The starting design is a nanobody against the cation transport regulator ChaC from Thermoflavimicrobium dichotomicum. All structures and binding outcomes here are computed, and none comes from an assay.

Target: MTLYFAYGSCMHEQDFRDTVPFFERLGRAILYDRSLAFTHWSTSPRRKEPTGAADIVFDPGQIVEGILYRIDEKYLSRLRRREGYPLVYQEETITVEFNGKMVEGVLTYSVVDKSEREFAPSEEYATLILEGGRTELDGAYLQRLQEHIKWLQVVGFRP

Starting nanobody: QVQLQESGGGLVQAGGSLRLSCTTSGLTSSIKGMSWFRQAPGEEREFVGAIRWGPGIKDYADSVKGRFTISRDNAKNTFYLQMNSLKTEDTAVYYCAASESAFFTLNADLGYWGQGTQVTVSS

A model of the two together, with the target as the first chain:
Amino acid sequence: MTLYFAYGSCMHEQDFRDTVPFFERLGRAILYDRSLAFTHWSTSPRRKEPTGAADIVFDPGQIVEGILYRIDEKYLSRLRRREGYPLVYQEETITVEFNGKMVEGVLTYSVVDKSEREFAPSEEYATLILEGGRTELDGAYLQRLQEHIKWLQVVGFRP
Amino acid sequence: QVQLQESGGGLVQAGGSLRLSCTTSGLTSSIKGMSWFRQAPGEEREFVGAIRWGPGIKDYADSVKGRFTISRDNAKNTFYLQMNSLKTEDTAVYYCAASESAFFTLNADLGYWGQGTQVTVSS
Repeated sequence: MTLYFAYGSCMHEQDFRDTVPFFERLGRAILYDRSLAFTHWSTSPRRKEPTGAADIVFDPGQIVEGILYRIDEKYLSRLRRREGYPLVYQEETITVEFNGKMVEGVLTYSVVDKSEREFAPSEEYATLILEGGRTELDGAYLQRLQEHIKWLQVVGFRP
Repeated sequence: QVQLQESGGGLVQAGGSLRLSCTTSGLTSSIKGMSWFRQAPGEEREFVGAIRWGPGIKDYADSVKGRFTISRDNAKNTFYLQMNSLKTEDTAVYYCAASESAFFTLNADLGYWGQGTQVTVSS
């Protein structure tokens, strides 16, 4: 069994089930000293259109909220394929706060070749993130994230 | 309480340059992002550019890309907007805005705002 921290479209339970059919969704977790950024342009056929894809970047004093899952390691190859590992996303072992406790040894993914500008997320991809976090993430966090996504849809880069 | 003060505006000929400054005071360690907006008479406020404080990620409106540059001076708690190759359509009141979140917004009500500085570009 592996602990996995999702902060992008994998927070959307139904969308995640297409990759990992069985999991335990533990709930909201917090990653410290990072912020969410859209540093990768994804042309994955999984989506209706290309999209700015989510990443985590070093950012002292900031946080990323996400969903902590417990998954069977037999599904790790499917998750790696979804992430384009190791060329698109790399694996990281991180520590997150969950239910007031620091939990070490948590798997997550981050973009290998980070753009110095953020890409615009598609409407479909943004919906997966915001709906995936709606019931468990902090409301103020999601409101600010939604406003940032709207901002990127106006000013974000589109190759 | 965070307070912002713009300076450096003025009259400049087309093709010229200006550098705007935004000095912050109050709880400045809580600022995580900064942006510049502008507003010409009778027009909606327009995004100009933004920087995330920690990672240094910068983004600009297409109308100013390649001509304007955002920077900061860590020692002075000051943000800059370097404006080069100025055009008459750059004439506006320029505002700096700051946020305690790394996330940016188009909504003026979600951050701290300065009172603005006038930039006038003559032909």

Numbering is sequential along each chain, not by an antibody scheme. The binder's CDR3 lies along the target helix carrying Arg144, His148 and Trp151, while its CDR2 meets neighbouring strands and the loop bearing Arg117 and Glu118. This is our first working design.

### Ser101→Glu

Ser101 in CDR3 grazes the target's Gln62 and Arg144. The mutant is predicted to roughly match the working design, which stays unchanged. Glutamate could pair with Arg144 but only brushes it, and the binder's Arg52 and Phe104 each lose a hydrogen bond to target His148.

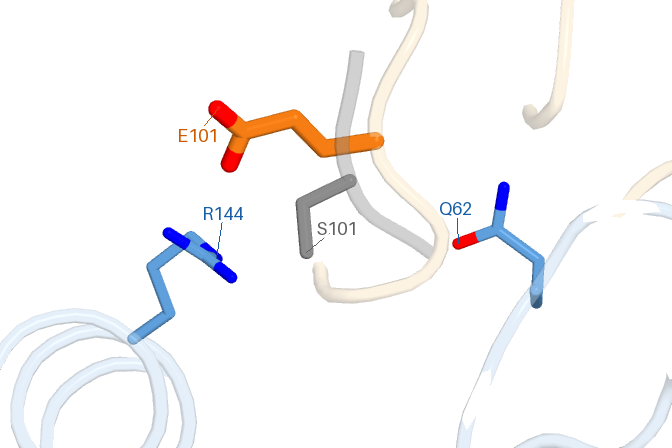
Ser101→Glu near Gln62 and Arg144, with the old side chain gray, the new one orange and target residues blue. Only one of the repeated predictions is pictured each time, with dashes for its possible hydrogen bonds; the description keeps to bonds found in a majority of the models.

### Gly54→Leu and Ile57→Gln

In CDR2, Gly54 skims target Asp59 and Ile57 rests against target Arg117. Following these mutations, the nanobody is predicted to bind far more weakly. No reliable pose emerges, and this mutant alone cannot tell us which mutation is responsible.

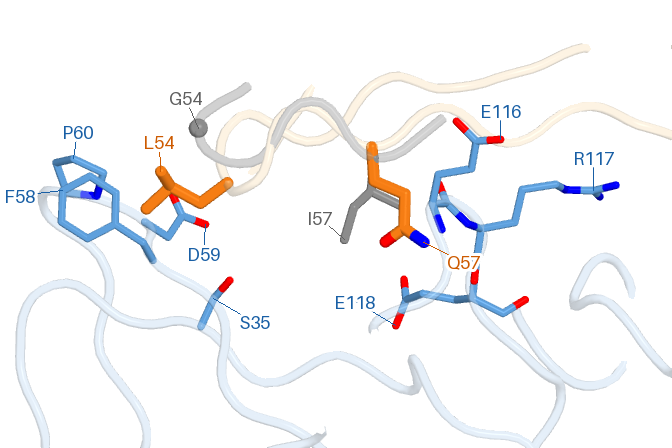
Gly54→Leu and Ile57→Gln overlaid on the earlier pose, near target Asp59 and Arg117.

### Gly54→Phe and Phe104→Val

Gly54 sits at the edge of target Asp59. CDR3's Phe104 lies against the target's His148 and Trp151, its backbone hydrogen-bonding to His148. Predicted affinity falls sharply, with no dependable pose. Crowding in CDR2 or lost aromatic packing in CDR3 could each explain it.

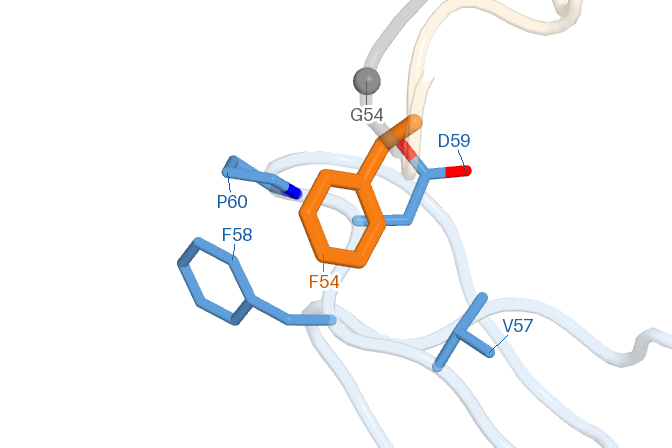
Gly54→Phe overlaid on the earlier pose, beside target Val57, Phe58, Asp59 and Pro60.

### Lys58→Asp

Lys58 in CDR2 has only glancing contact with the target's Glu116 and Arg117. The mutant is predicted to underperform the working design badly, and its placement is uncertain. Such light contacts don't explain that, though reversing the charge near the target's acidic loop residues may contribute.

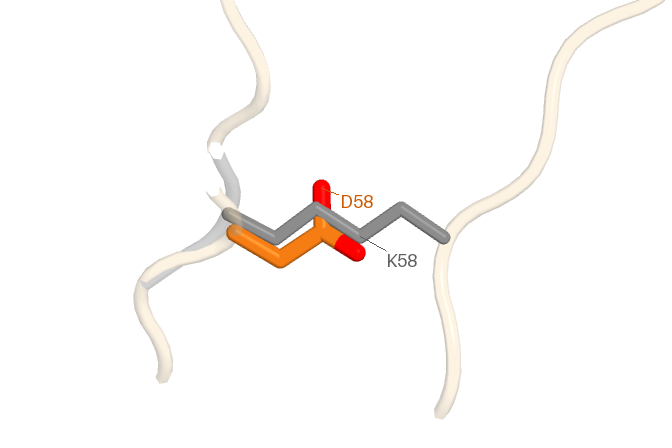
Lys58→Asp overlaid on the earlier pose, with no target residue near enough to draw.

### Ile57→Gln

Now Ile57, which leans on target Arg117, changes alone. Expected binding is much weaker, again without a trustworthy pose. This mutation could therefore account for the earlier double mutant's result. Arginine has a hydrocarbon stem, which isoleucine probably covers better than polar glutamine does.

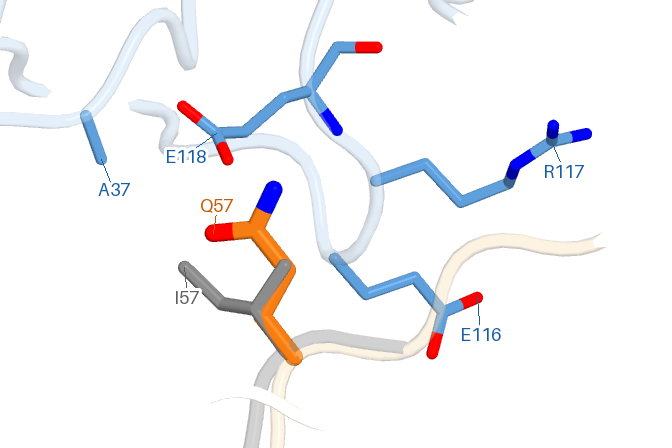
Ile57→Gln overlaid on the earlier pose, near target Ala37, Glu116, Arg117 and Glu118.

### Phe103→His

Phe103 in CDR3 nestles among the target's Leu36, Tyr141, Arg144, Leu145 and His148. Modelled affinity drops steeply, and no clear binding mode remains. Histidine keeps a ring but is smaller and more polar, likely a poor trade in a pocket lined partly by leucines.

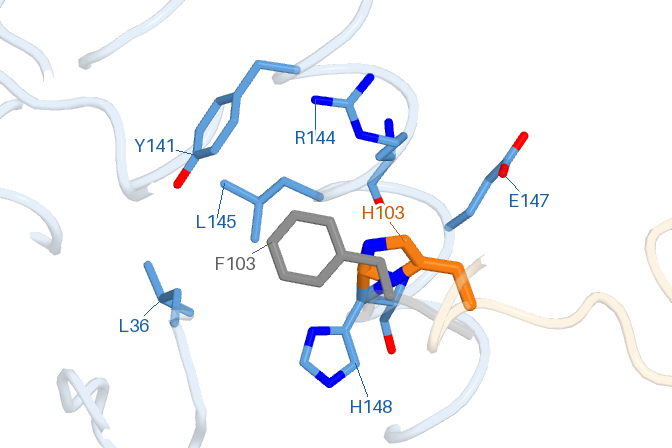
Phe103→His among target Leu36, Tyr141, Arg144, Leu145 and His148.

### Ser99→Asn

Ser99 in CDR3 makes no persistent contact with the target. The mutant is predicted to outperform the working design and replaces it. Asn99 has no steady contact either. Elsewhere, the binder's Ile57 gains packing on target Glu118 and its Arg52 leaves target Ala37. These shifts don't explain the gain, which may come from the shape of CDR3.

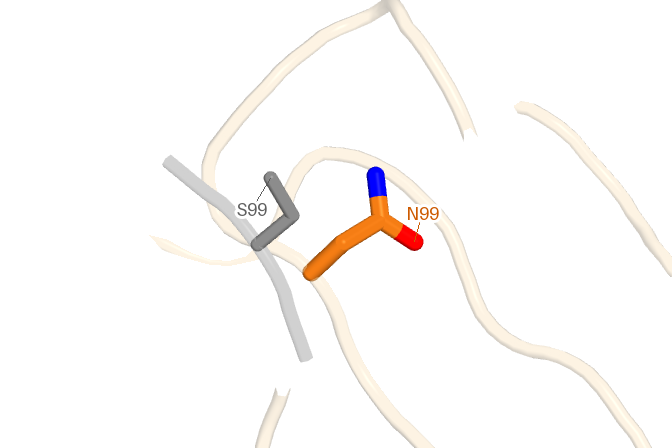
Ser99→Asn, with no target residue close enough to show.

### Arg52→Gln

Arg52 in CDR2 hydrogen-bonds to the target's Ser35 and Leu36 backbone and forms a salt bridge with its Glu118. After the mutation, predicted binding is far weaker and the pose is unresolved. Glutamine can donate hydrogen bonds, but it probably lacks the reach and charge this site needs.

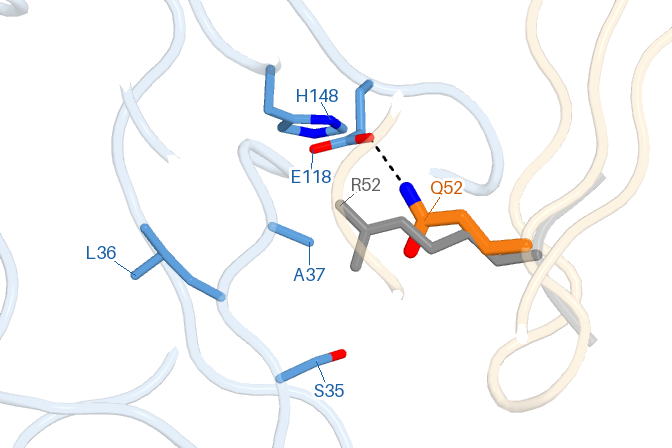
Arg52→Gln near target Ser35, Leu36, Glu118 and His148.

### Arg52→Phe

The same arginine, linking the target's Ser35, Leu36 and Glu118, now becomes aromatic. Computed affinity is greatly diminished, with no convincing pose. Phenylalanine offers neither side-chain hydrogen bonds nor charge, so both replacements point to a need for arginine's charged tip.

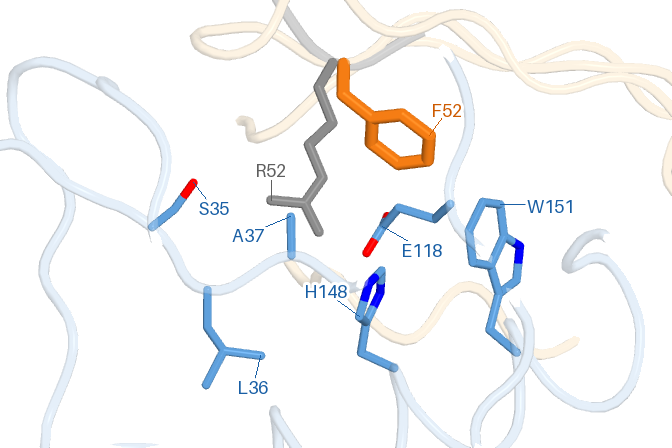
Arg52→Phe overlaid on the earlier pose, near target Ser35, Leu36, Glu118 and Trp151.

### Ser101→Asp

We return to Ser101 and its light contact with the target's Gln62 and Arg144. This mutant is predicted to beat the working design and is carried forward. Asp101 packs against Arg144 and forms a salt bridge with it, although binder Ala102 loses its backbone hydrogen bond to Gln62. Glutamate made no such bridge, so the shorter side chain probably positions the charge better, with the caveat that glutamate was tried before Asn99 was present.

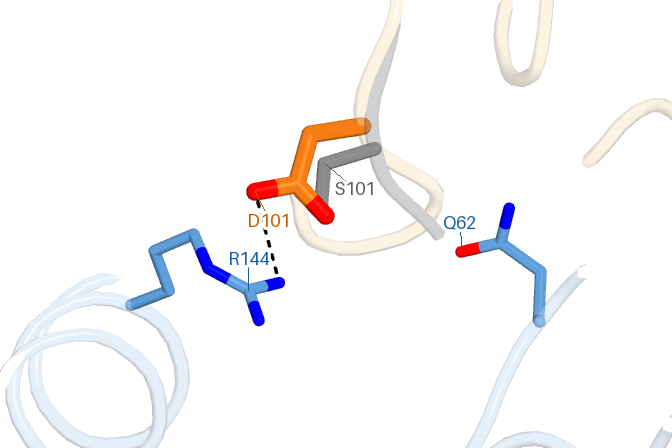
Ser101→Asp beside target Gln62 and Arg144.

### Pro55→Tyr

Pro55 in CDR2 sits against the target's Val57 and Asp59. With tyrosine there, the nanobody is expected to bind much more weakly. Tyr55 keeps the Val57 contact, reaches target Lys114 and makes a backbone hydrogen bond with target Phe58. However, binder Ala50 comes off target Trp151, and binder Ile57 off target Val57 and Arg117. The larger, less constrained residue seems to displace the rest of CDR2.

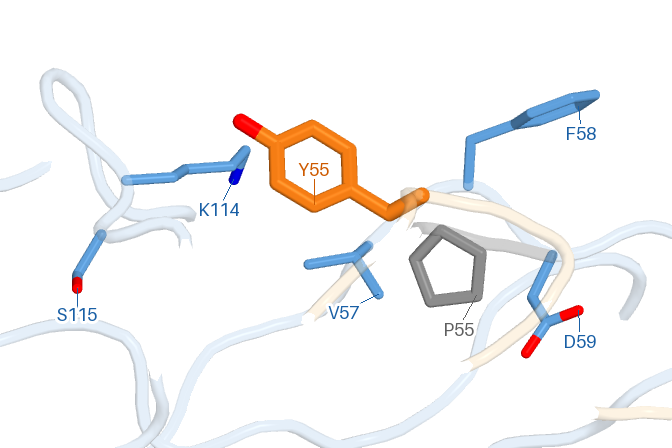
Pro55→Tyr near target Val57, Phe58, Asp59 and Lys114.

### Ala102→Gly and Thr105→Ser

In CDR3, Ala102 touches target Gln62 and Thr105 hydrogen-bonds to target Glu147. Predicted affinity improves greatly, and both mutations join the working design. Ser105 keeps the hydrogen bond and also packs against Glu147, while Gly102 just grazes target His148. The backbone of binder Phe103 now hydrogen-bonds to target Arg144, and CDR1's Lys32 to the backbone of target Pro60. Trimming these methyl groups may let the loop settle better, but neither mutation is tested alone.

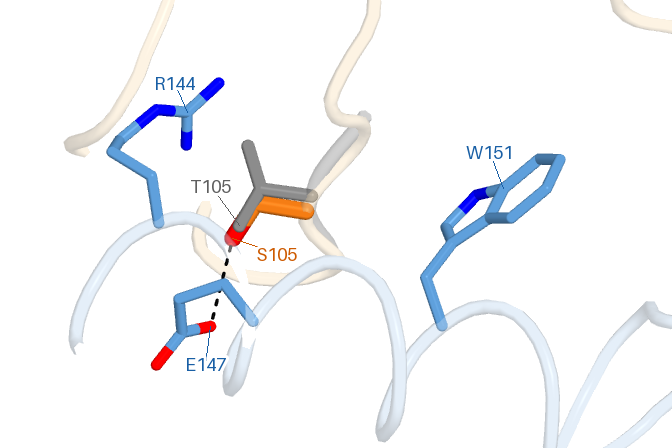
Thr105→Ser near target Arg144, Glu147 and Trp151.

### Gly54→Thr

Gly54 lies just within reach of the target's Phe58 and Asp59. The mutant is predicted to fall far short of the working design. Thr54 packs against both, but binder Asp59 loses its salt bridge to target Arg117 and approaches the like-charged Glu118. Binder Arg52 also loses its hydrogen bond to target His148. Every mutant replacing this glycine fares poorly, suggesting that the turn needs its small size or backbone freedom, though only threonine is tested alone.

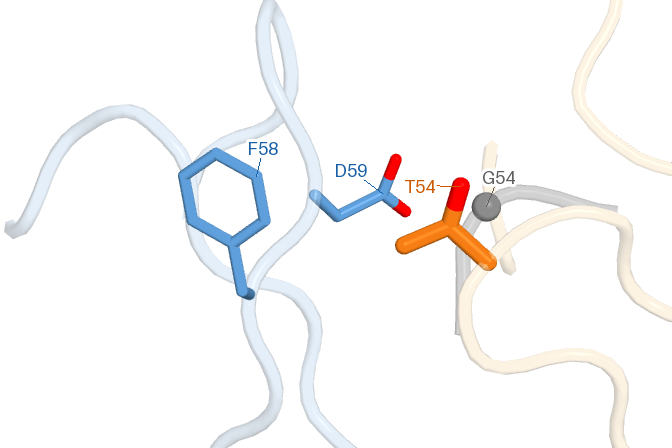
Gly54→Thr beside target Phe58 and Asp59.

### Asn99→Glu

In the current working design, Asn99 brushes target Arg144. Following the mutation, modelled binding weakens considerably. Glu99 finds no stable partner, and the binder loses hydrogen bonds from Ser105 to target Glu147 and from Arg52 to target His148. As with Ser99→Asn, the effect looks indirect, perhaps because another acid beside the binder's Glu100 and Asp101 unsettles the loop.

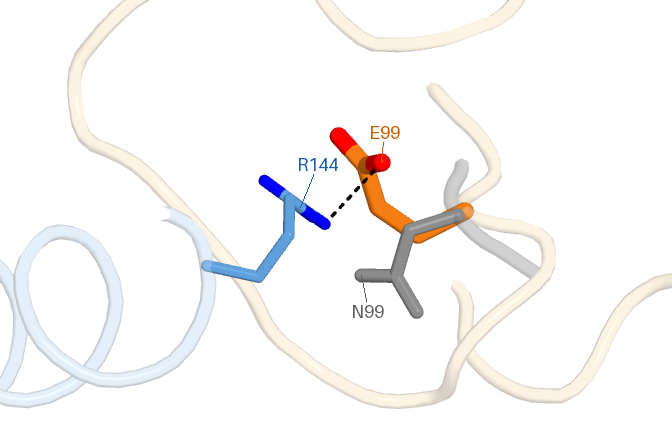
Asn99→Glu near target Arg144.

### Asp59→Leu and Phe104→Ser

CDR2's Asp59 forms a salt bridge with target Arg117, while Phe104 covers the target's His148 and Trp151. Expected affinity is far lower, and no credible pose is found. A charge pair and an aromatic ring go together here, so their costs can't be separated.

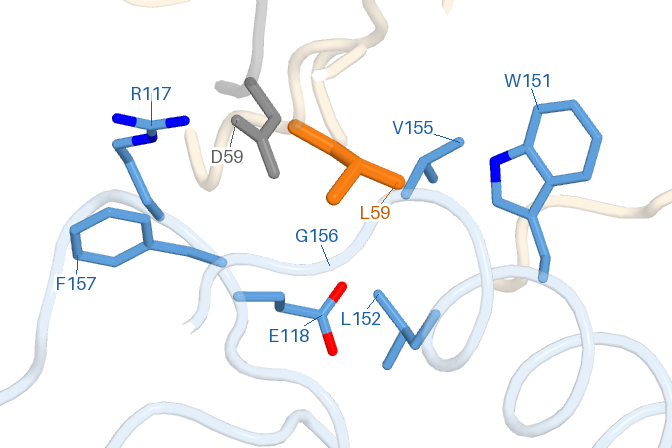
Asp59→Leu near target Arg117, Glu118 and Trp151.

### Phe104→Ser

This time Phe104, with its packing on the target's His148 and Trp151 and backbone bonds to His148, changes alone. The mutant is predicted to trail the working design by a wide margin. Ser104 still touches Trp151 and keeps a backbone hydrogen bond to His148, but the packing on His148 and the backbone-to-backbone bond are gone. Binder Arg52 also loses its bond to His148. The ring probably holds this area together, which would fit both double mutants that removed it.

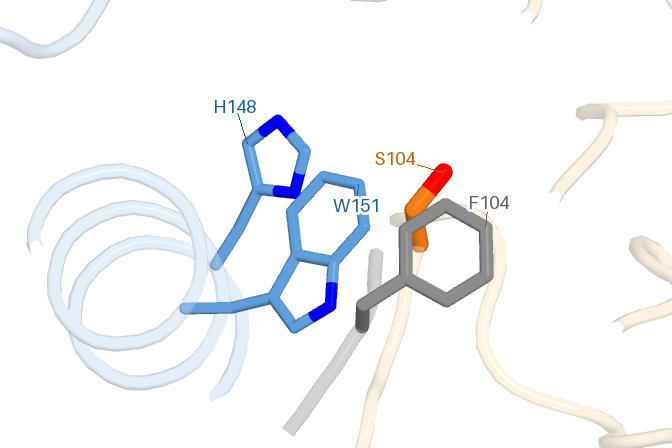
Phe104→Ser beside target His148 and Trp151.

### The resulting design

The best design carries Ser99→Asn, Ser101→Asp, Ala102→Gly and Thr105→Ser, all in CDR3. It is predicted to bind far better than the start, with a confidently modelled interface.

Final nanobody: QVQLQESGGGLVQAGGSLRLSCTTSGLTSSIKGMSWFRQAPGEEREFVGAIRWGPGIKDYADSVKGRFTISRDNAKNTFYLQMNSLKTEDTAVYYCAANEDGFFSLNADLGYWGQGTQVTVSS

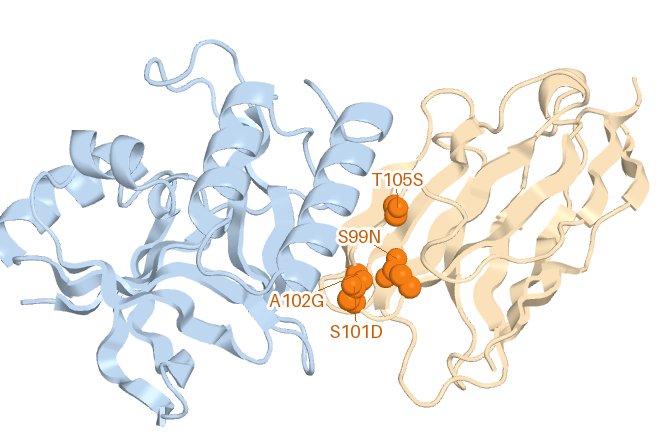
The final complex, with the target pale blue, the binder pale orange and the mutated side chains as orange spheres.

Along the target's helix, the predictions favor phenylalanines at binder positions 103 and 104, one filling the pocket by Leu36 and Leu145 and the other covering His148 and Trp151. Around them, they favor Asp101 paired with target Arg144, neutral Asn99, and small Gly102 together with Ser105, whose hydroxyl meets target Glu147. The binder's Phe47, Ala50 and Leu106 also pack on Trp151, though none is varied.

In CDR2, the predictions favor Arg52 for the target's Ser35, Leu36 and Glu118, hydrophobic Ile57 against target Arg117, and keeping Gly54, Pro55 and Lys58. Binder Asp59 pairs with Arg117 but is never changed alone. They disfavor bulk in the CDR2 turn, acids at binder positions 58 and 99, and smaller or more polar replacements for the phenylalanines.